# Designing a minibinder against a Uma2 family endonuclease

The binder covers a surface where the edge of a β-strand lies beside a nonpolar patch, bordered by a short helix and polar loops. That surface belongs to a Uma2 family endonuclease from an Acidobacteriaceae bacterium, and the sequence used may be a single domain of it.

Target sequence: MKEDICMATAARLTIAEFEQQYGAEKPYYEYWYGEPVQKSMPTWLHALLQRILTNLLCEAGYEAGAEVKLRIDPDFQPIPDIIATRAPIELPYPTRAVDVVIEILSDEDRMARILTKCRAYESWGFEQIYVVDSNARLIFRWIDRRLEEVNSVASIPVDRVWSALDQRLQ

Starting binder: QRRRRSDYDFDSDEYEDFLRVFRLSPRRRRALLDGDDGDDSGDEDRRQLRRLLRKMMQQYLEDRR

Predicted starting complex, target first:
Amino acid sequence: MKEDICMATAARLTIAEFEQQYGAEKPYYEYWYGEPVQKSMPTWLHALLQRILTNLLCEAGYEAGAEVKLRIDPDFQPIPDIIATRAPIELPYPTRAVDVVIEILSDEDRMARILTKCRAYESWGFEQIYVVDSNARLIFRWIDRRLEEVNSVASIPVDRVWSALDQRLQ
Amino acid sequence: QRRRRSDYDFDSDEYEDFLRVFRLSPRRRRALLDGDDGDDSGDEDRRQLRRLLRKMMQQYLEDRR
Repeated sequence: MKEDICMATAARLTIAEFEQQYGAEKPYYEYWYGEPVQKSMPTWLHALLQRILTNLLCEAGYEAGAEVKLRIDPDFQPIPDIIATRAPIELPYPTRAVDVVIEILSDEDRMARILTKCRAYESWGFEQIYVVDSNARLIFRWIDRRLEEVNSVASIPVDRVWSALDQRLQ
Repeated sequence: QRRRRSDYDFDSDEYEDFLRVFRLSPRRRRALLDGDDGDDSGDEDRRQLRRLLRKMMQQYLEDRR
């Protein structure tokens, strides 16, 4: 028989097998070194904040997009909540880092995976890597292998983000 | 400080581990470490901030297991 009923420990998928089995599923799956890792179902707060940040980045002169797959390497293809760029971006998916990446934390996120993403984004070459905790109303930037609390995202004052959120939650 | 607040709370090594990775502003750091022991014992906003930071820390420490 196969080892046990814990299928996640038994099988590493090739990228082709992953795409065939999970590529059309929602919420989307990320490819993590042979393992399919499902993104969290978005809450209203998560979706609203994602839109607010995307809009503010566009106002600041970026082209910004939500939930775009990154082909970081053959074994790791995450789908960050937001990326933003001032330069042309490759179609259909980026194969090199752009300017900004943002992860908005969900209650179901595992911090070890968030930290792994941050390290991968840094190594791949993103200039600015942010992690947003909507419940605590804190934004961190990944600097020198640490999450440092910041007062701006890509020169956008953090207070503008929270004010926009409060206006929309009325 | 290094005097633990209770047997049911995080120990000093756990705080150090969390703060090694999460660099909080001085205000947030004080809220996490000092709790309600300041002169302003009735500040609900400060207590809420502390609760949220402790939740973040709990998630971080649990994920490391």

The binder has 65 residues, so every residue numbered above 100 here is the target's. Binder residues 20–25 run along the strand at target residues 146–149, the second helix begins nearby, and the third reaches toward target M111. Each candidate is made from, and compared with, the parent sequence, meaning the best design so far. Every structure and every verdict on binding is computed, and nothing has been measured.

## The nonpolar patch and the strand edge

M56, in the binder's third helix, rests against target D133 and F140. What does M56K do?

By the model, this candidate is less likely to bind. It cannot be placed reliably on the target. Lysine might seem a good partner for D133, but burying its charge beside F140 probably costs more than that pairing could return.

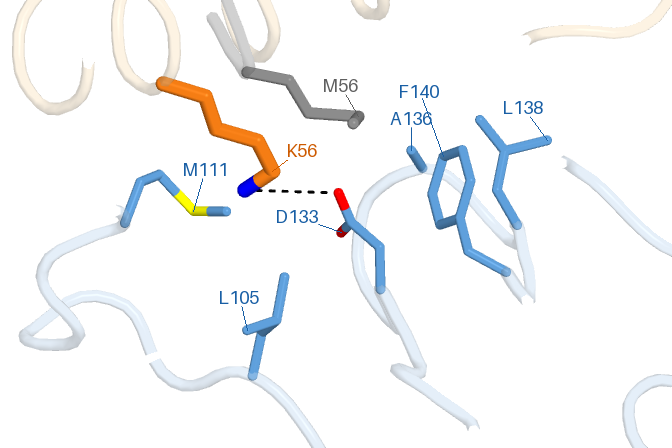
M56K near target D133 and F140, with the old side chain gray, the new one orange and target residues blue, as in all the close-ups. Only one of the repeated predictions is pictured each time, with dashes for its possible hydrogen bonds; a bond that most other predictions lack is treated as absent in the text.

In the second helix, R28 touches target L138 and forms a salt bridge with E149. How does R28H fare?

Predicted binding becomes far more likely, and R28H enters the parent sequence. Histidine lies against E149 and hydrogen-bonds to it, while binder D63 gains a hydrogen bond to the backbone of target A112. A compact ring may be easier to hold in place than a flexible arginine, though the contacts alone do not explain so large a gain.

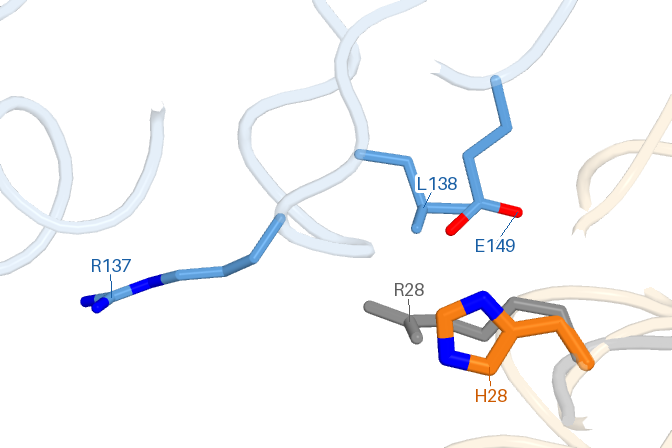
R28H beside target L138 and E149.

V21, in the first helix, touches target L115 and pairs its backbone with L147. What follows from V21G?

The model finds the candidate much less likely to bind and settles on no clear arrangement. Glycine keeps the backbone groups, but removing the side chain leaves a gap and probably loosens the segment that must line up with the strand.

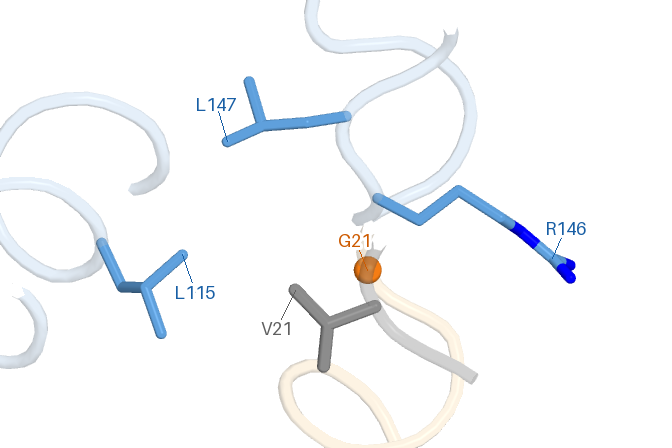
V21G near target L115 and L147.

Its neighbor R20 makes a backbone hydrogen bond to target R146. Does R20Y change the prediction?

The likelihood of binding hardly moves, so the parent sequence stays. Tyrosine leans on R146 and hydrogen-bonds to it. Binder H28 picks up L138 while V21 loses L115, and these changes may offset one another.

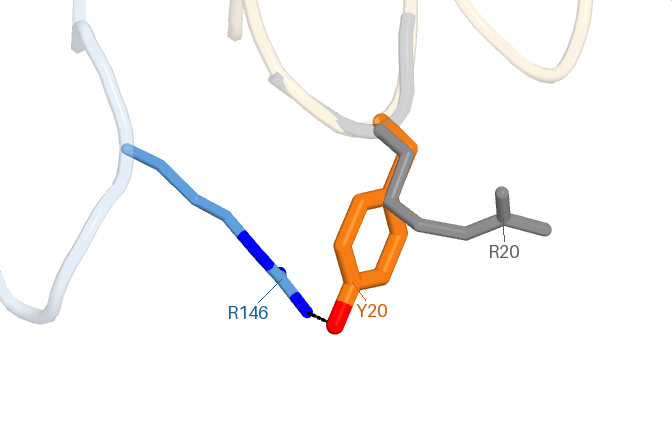
R20Y beside target R146.

The binder's loop sets F22 among target M111, F140 and L147. What happens with F22D?

Binding is far less likely by the model, which yields no dependable complex. Aspartate cannot fill the space of an aromatic ring, and its charge would have to shed water among nonpolar neighbors.

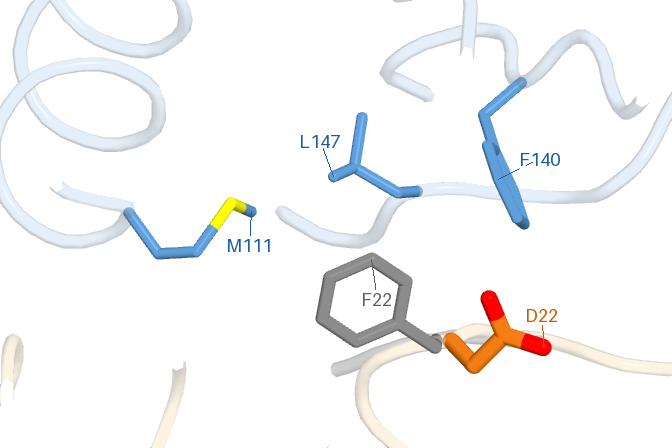
F22D, laid onto the earlier design's pose, with target M111, F140 and L147.

Loop residue S25 hydrogen-bonds to target E149 through both backbone and side chain, while L53 in the third helix only grazes L138. What is the effect of S25T + L53Y?

This pair is predicted to be much less likely to bind, and its position on the target is uncertain. Both mutations add bulk, which could crowd the strand edge or disturb the binder's fold, but their effects cannot be separated.

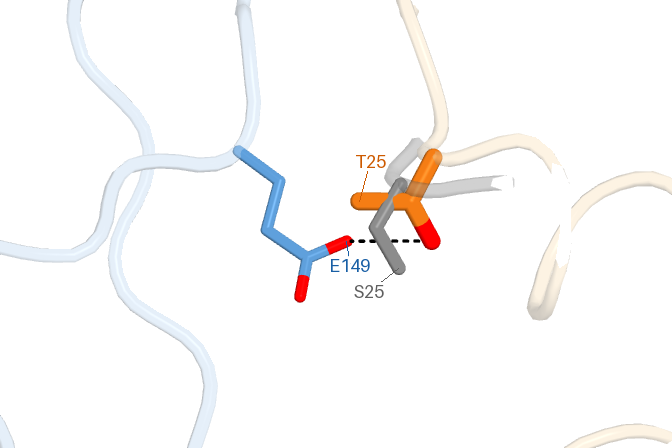
S25T beside target E149.

The parent sequence still has M56 against target D133 and F140. How does M56V compare?

It is less likely to bind, according to the model. Valine just brushes D133 and no longer reaches F140. Being nonpolar is apparently not enough when the side chain is so short, and valine's branching also suits helices poorly.

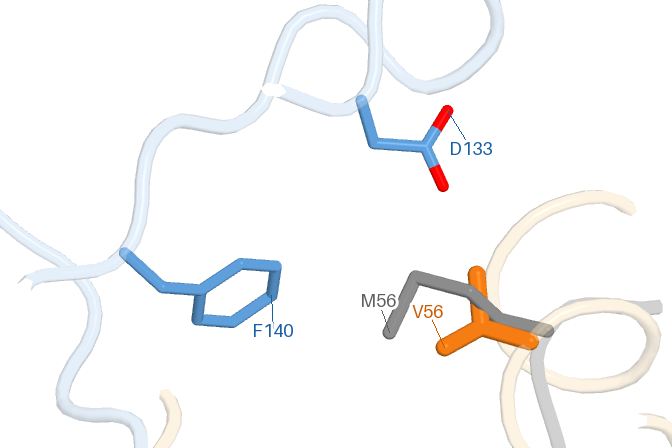
M56V with target D133 and F140.

R23 pairs its backbone with target L147 and E149 and lies against E148 and the like-charged R146. L52, in the third helix, touches N135 and A136. What comes of R23Q + L52I?

The model rates binding about as likely as before, and neither mutation is kept. Glutamine preserves the backbone pairing without the charge clash, while isoleucine touches only A136. Binder V21 also loses L115, and M56 loses D133. Any relief from repulsion may be canceled by poorer packing.

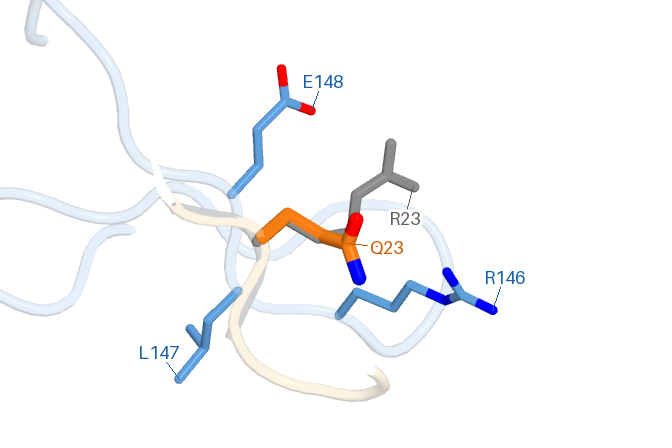
R23Q with target R146, L147 and E148.

L24, in the loop, touches target F140, and L53 sits at the margin of L138. What does L24F + L53F bring?

The candidate comes out less likely to bind in the model. F24 reaches both L138 and F140, but F53 finds no lasting partner. Binder Q48 gains N135 and A136, and L52 gains D133, yet V21 loses L115, F22 loses F140 and M56 loses D133. The added bulk seems to displace existing packing, though neither mutation can be blamed alone.

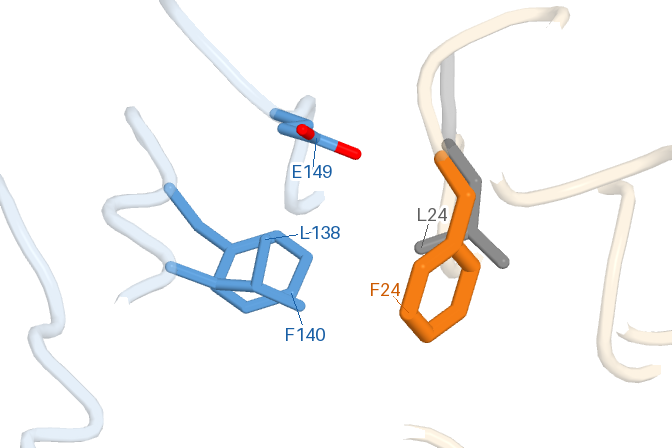
L24F with target L138 and F140.

## The polar rim and the binder's N-terminus

L52 lies against the target loop carrying N135 and A136. What does L52K do there?

By the model, binding is more likely, and L52K joins R28H in the parent sequence. Lysine keeps both contacts and adds a hydrogen bond to the backbone of N135. Binder K55 also forms a salt bridge with target D107. Lysine probably suits this rim because its carbon chain can lie on the surface while its tip finds a polar partner.

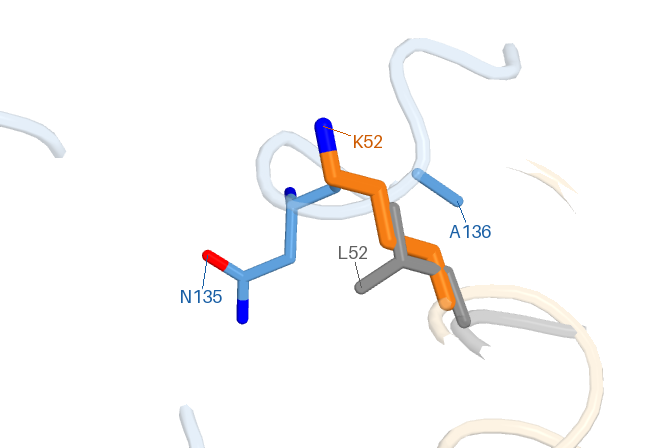
L52K beside target N135 and A136.

Q1, at the binder's N-terminus, has no persistent contact with the target. Does Q1R matter?

The predicted chance of binding is essentially unchanged, and the mutation is dropped. Arginine likewise stays clear of the target, which probably explains the indifference.

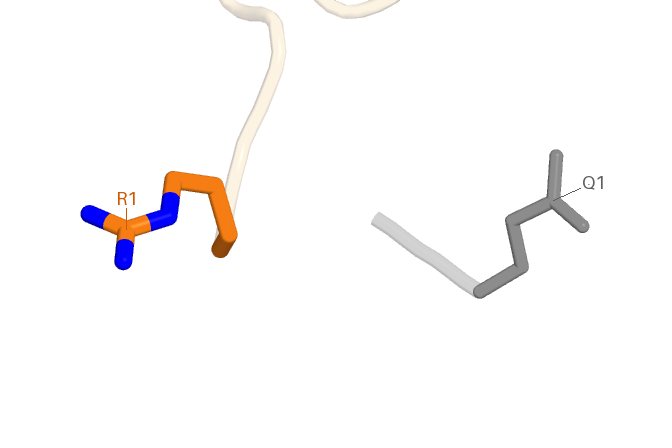
Q1R, with the old binder laid onto the new pose and no target residue near enough to draw.

R5 is also away from the interface. What about the charge reversal R5D?

The model judges it about as likely to bind, so R5 remains. Aspartate makes no regular target contact either. Binder R23 gains a salt bridge with target E148, without evident benefit.

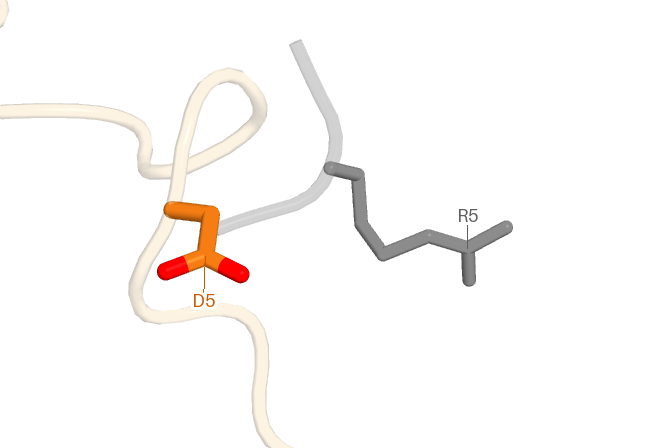
R5D, with the old binder laid onto the new pose and no target residue near enough to draw.

## The central loop and the third helix

With K52 now one helical turn away, M56 still touches target D133 and F140. How does M56Q fare?

This candidate is far less likely to bind, by the model. Glutamine hydrogen-bonds to D133 but gives up F140, and the salt bridge from binder K55 to D107 disappears. Together with the lysine and valine results, this suggests that nonpolar contact with F140 matters more than a partner for D133.

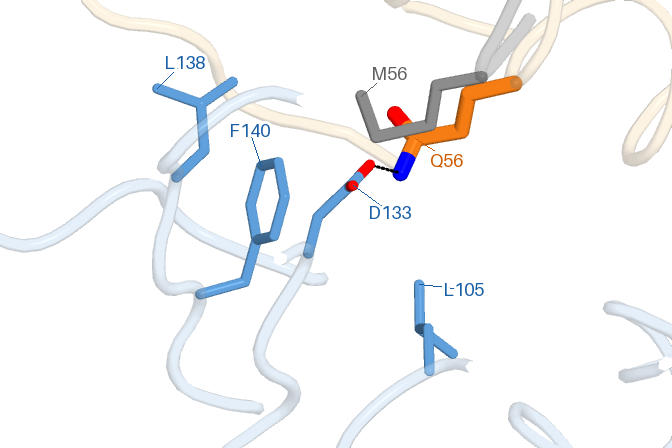
M56Q with target D133 and F140.

F22 sits among target M111, F140 and L147. D63, late in the third helix, touches R110 and M111 and hydrogen-bonds to the backbone of M111 and A112. What results from F22N + D63G?

Modelled binding becomes much less likely, with no trustworthy placement. Asparagine puts a polar group in the nonpolar patch, and glycine removes a carboxylate suited to the start of the target's helix. Either could be responsible.

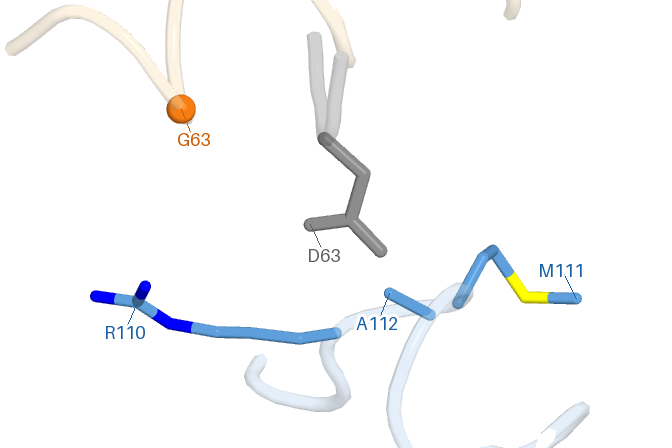
D63G, laid onto the earlier design's pose, with target R110, M111 and A112.

R20 and S25 flank the paired segment, hydrogen-bonding to target R146 and E149 respectively. What does R20H + S25Y do?

The model makes this candidate far less likely to bind. Both backbone hydrogen bonds survive, and tyrosine spreads over E149, V150 and N151, hydrogen-bonding to N151. However, serine's side-chain bond to E149 is gone, the binder shifts, and K55 loses target D107. Position 20 has already tolerated tyrosine, so suspicion falls on S25Y, though the pair cannot prove it.

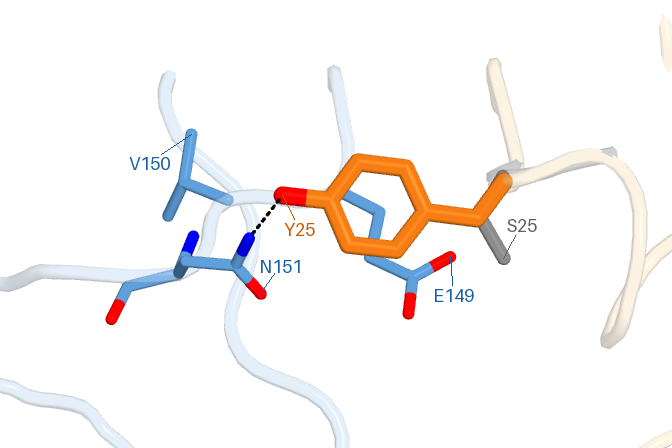
S25Y with target E149, V150 and N151.

F22M offers a different nonpolar side chain in place of the ring that meets target M111, F140 and L147. What is the result?

The candidate is much less likely to bind by the model, and no convincing complex emerges. Since methionine and aspartate both fare badly, the site probably needs the broad, rigid shape of phenylalanine as well as its oiliness.

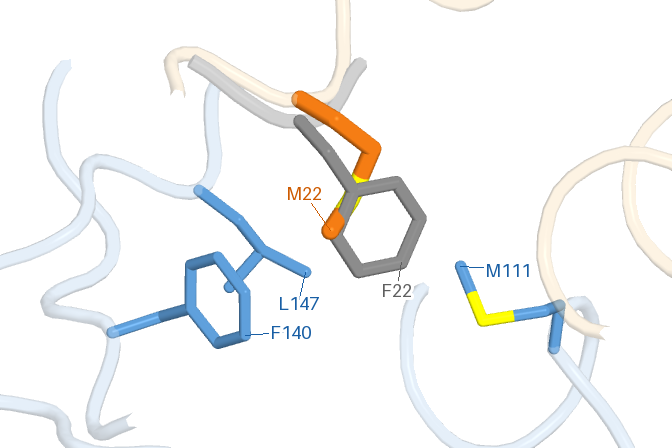
F22M with target M111, F140 and L147.

R23 lies against target R146 and E148 while its backbone pairs with the strand. Does R23K make a difference?

Binding is predicted to be about equally likely, and the parent sequence stands. Lysine retains the pairing and forms a salt bridge with E148, and binder L19 gains a backbone hydrogen bond to R146. As with glutamine, the backbone seems to count for more than the side chain.

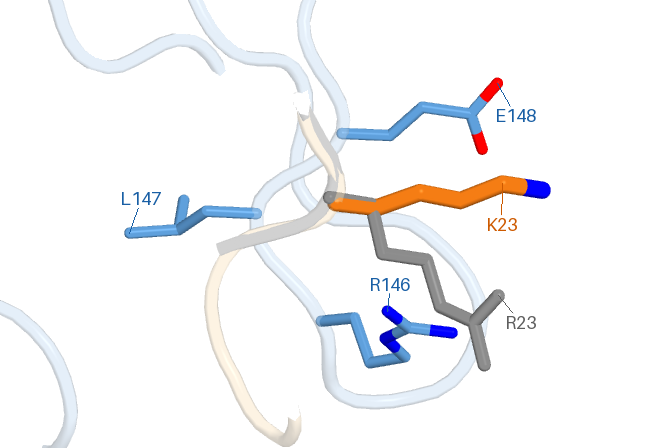
R23K with target R146, L147 and E148.

In the third helix, M56 touches target D133 and F140, while Q59 only skims D107 and M111. How does M56L + Q59H compare?

The pair is more likely to bind, by the model, and both mutations enter the parent sequence. Leucine keeps F140 and lets go of D133. Histidine settles against D107, D109 and M111 and hydrogen-bonds to the backbone of D109, although binder Y60 loses M111. Leucine plausibly preserves the nonpolar contact while histidine engages the rim, but neither is tested alone.

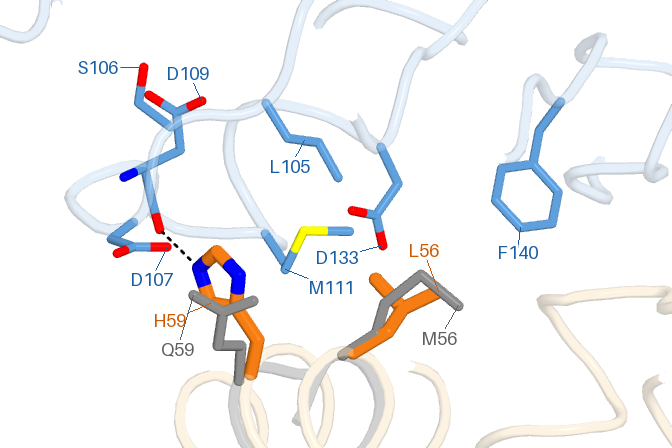
M56L + Q59H with target D107, D109, M111 and F140.

V21 still touches target L115 and pairs with L147. What happens with V21T?

The model sees little change in the likelihood of binding, so valine stays. Threonine keeps both interactions, and binder R20 recovers its backbone hydrogen bond to target R146. Unlike glycine, threonine shares valine's branched shape, which may be what this position needs.

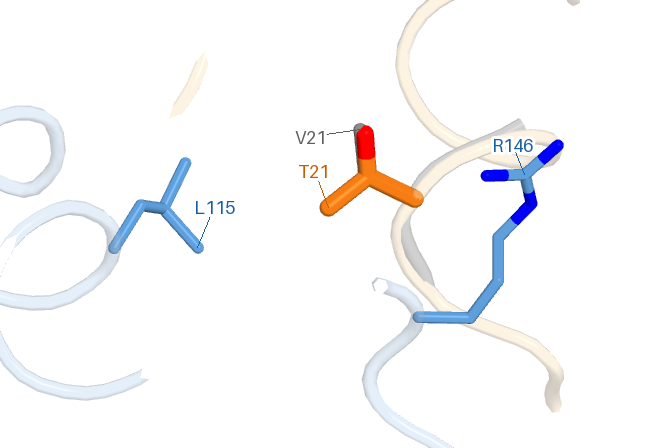
V21T with target L115 and R146.

## The whole interface

The best design carries R28H + L52K + M56L + Q59H. By the model it is far more likely to bind than the starting binder, and its interface is predicted with confidence.

Final binder: QRRRRSDYDFDSDEYEDFLRVFRLSPRHRRALLDGDDGDDSGDEDRRQLRRKLRKLMQHYLEDRR

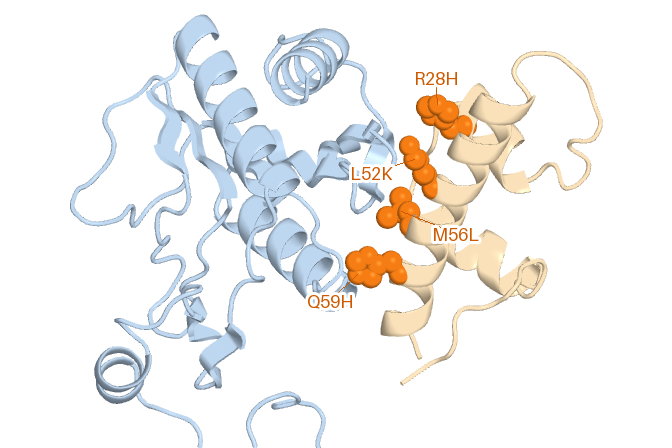
The final complex, with the target pale blue, the binder pale orange and side chains that differ from the start shown as orange spheres.

The predictions favor a binder whose backbone, at positions 21, 23 and 25, hydrogen-bonds to target L147 and E149. Along this stretch they favor a branched valine or threonine at 21 and the small serine at 25, with more freedom at 20 and 23. The nonpolar center calls for phenylalanine at 22, against target M111, F140 and L147, supported by leucine at 24 and by leucine or methionine at 56, long enough to reach F140.

Around the rim, the favored side chains combine surface contact with polar bonds: H28 to target E149, K52 to N135, K55 to D107, H59 to D109 and D63 to the backbone of M111 and A112. The evidence is most direct for H28 and K52.

The predictions argue against glycine at 21, any of the tested replacements for F22, and short or polar side chains at 56. Extra bulk at 24, 25 and 53 also looks unfavorable, although it appears only in paired mutations. Changes at 1 and 5 offer no predicted gain, and new contacts seem to be worth little when they displace the central packing.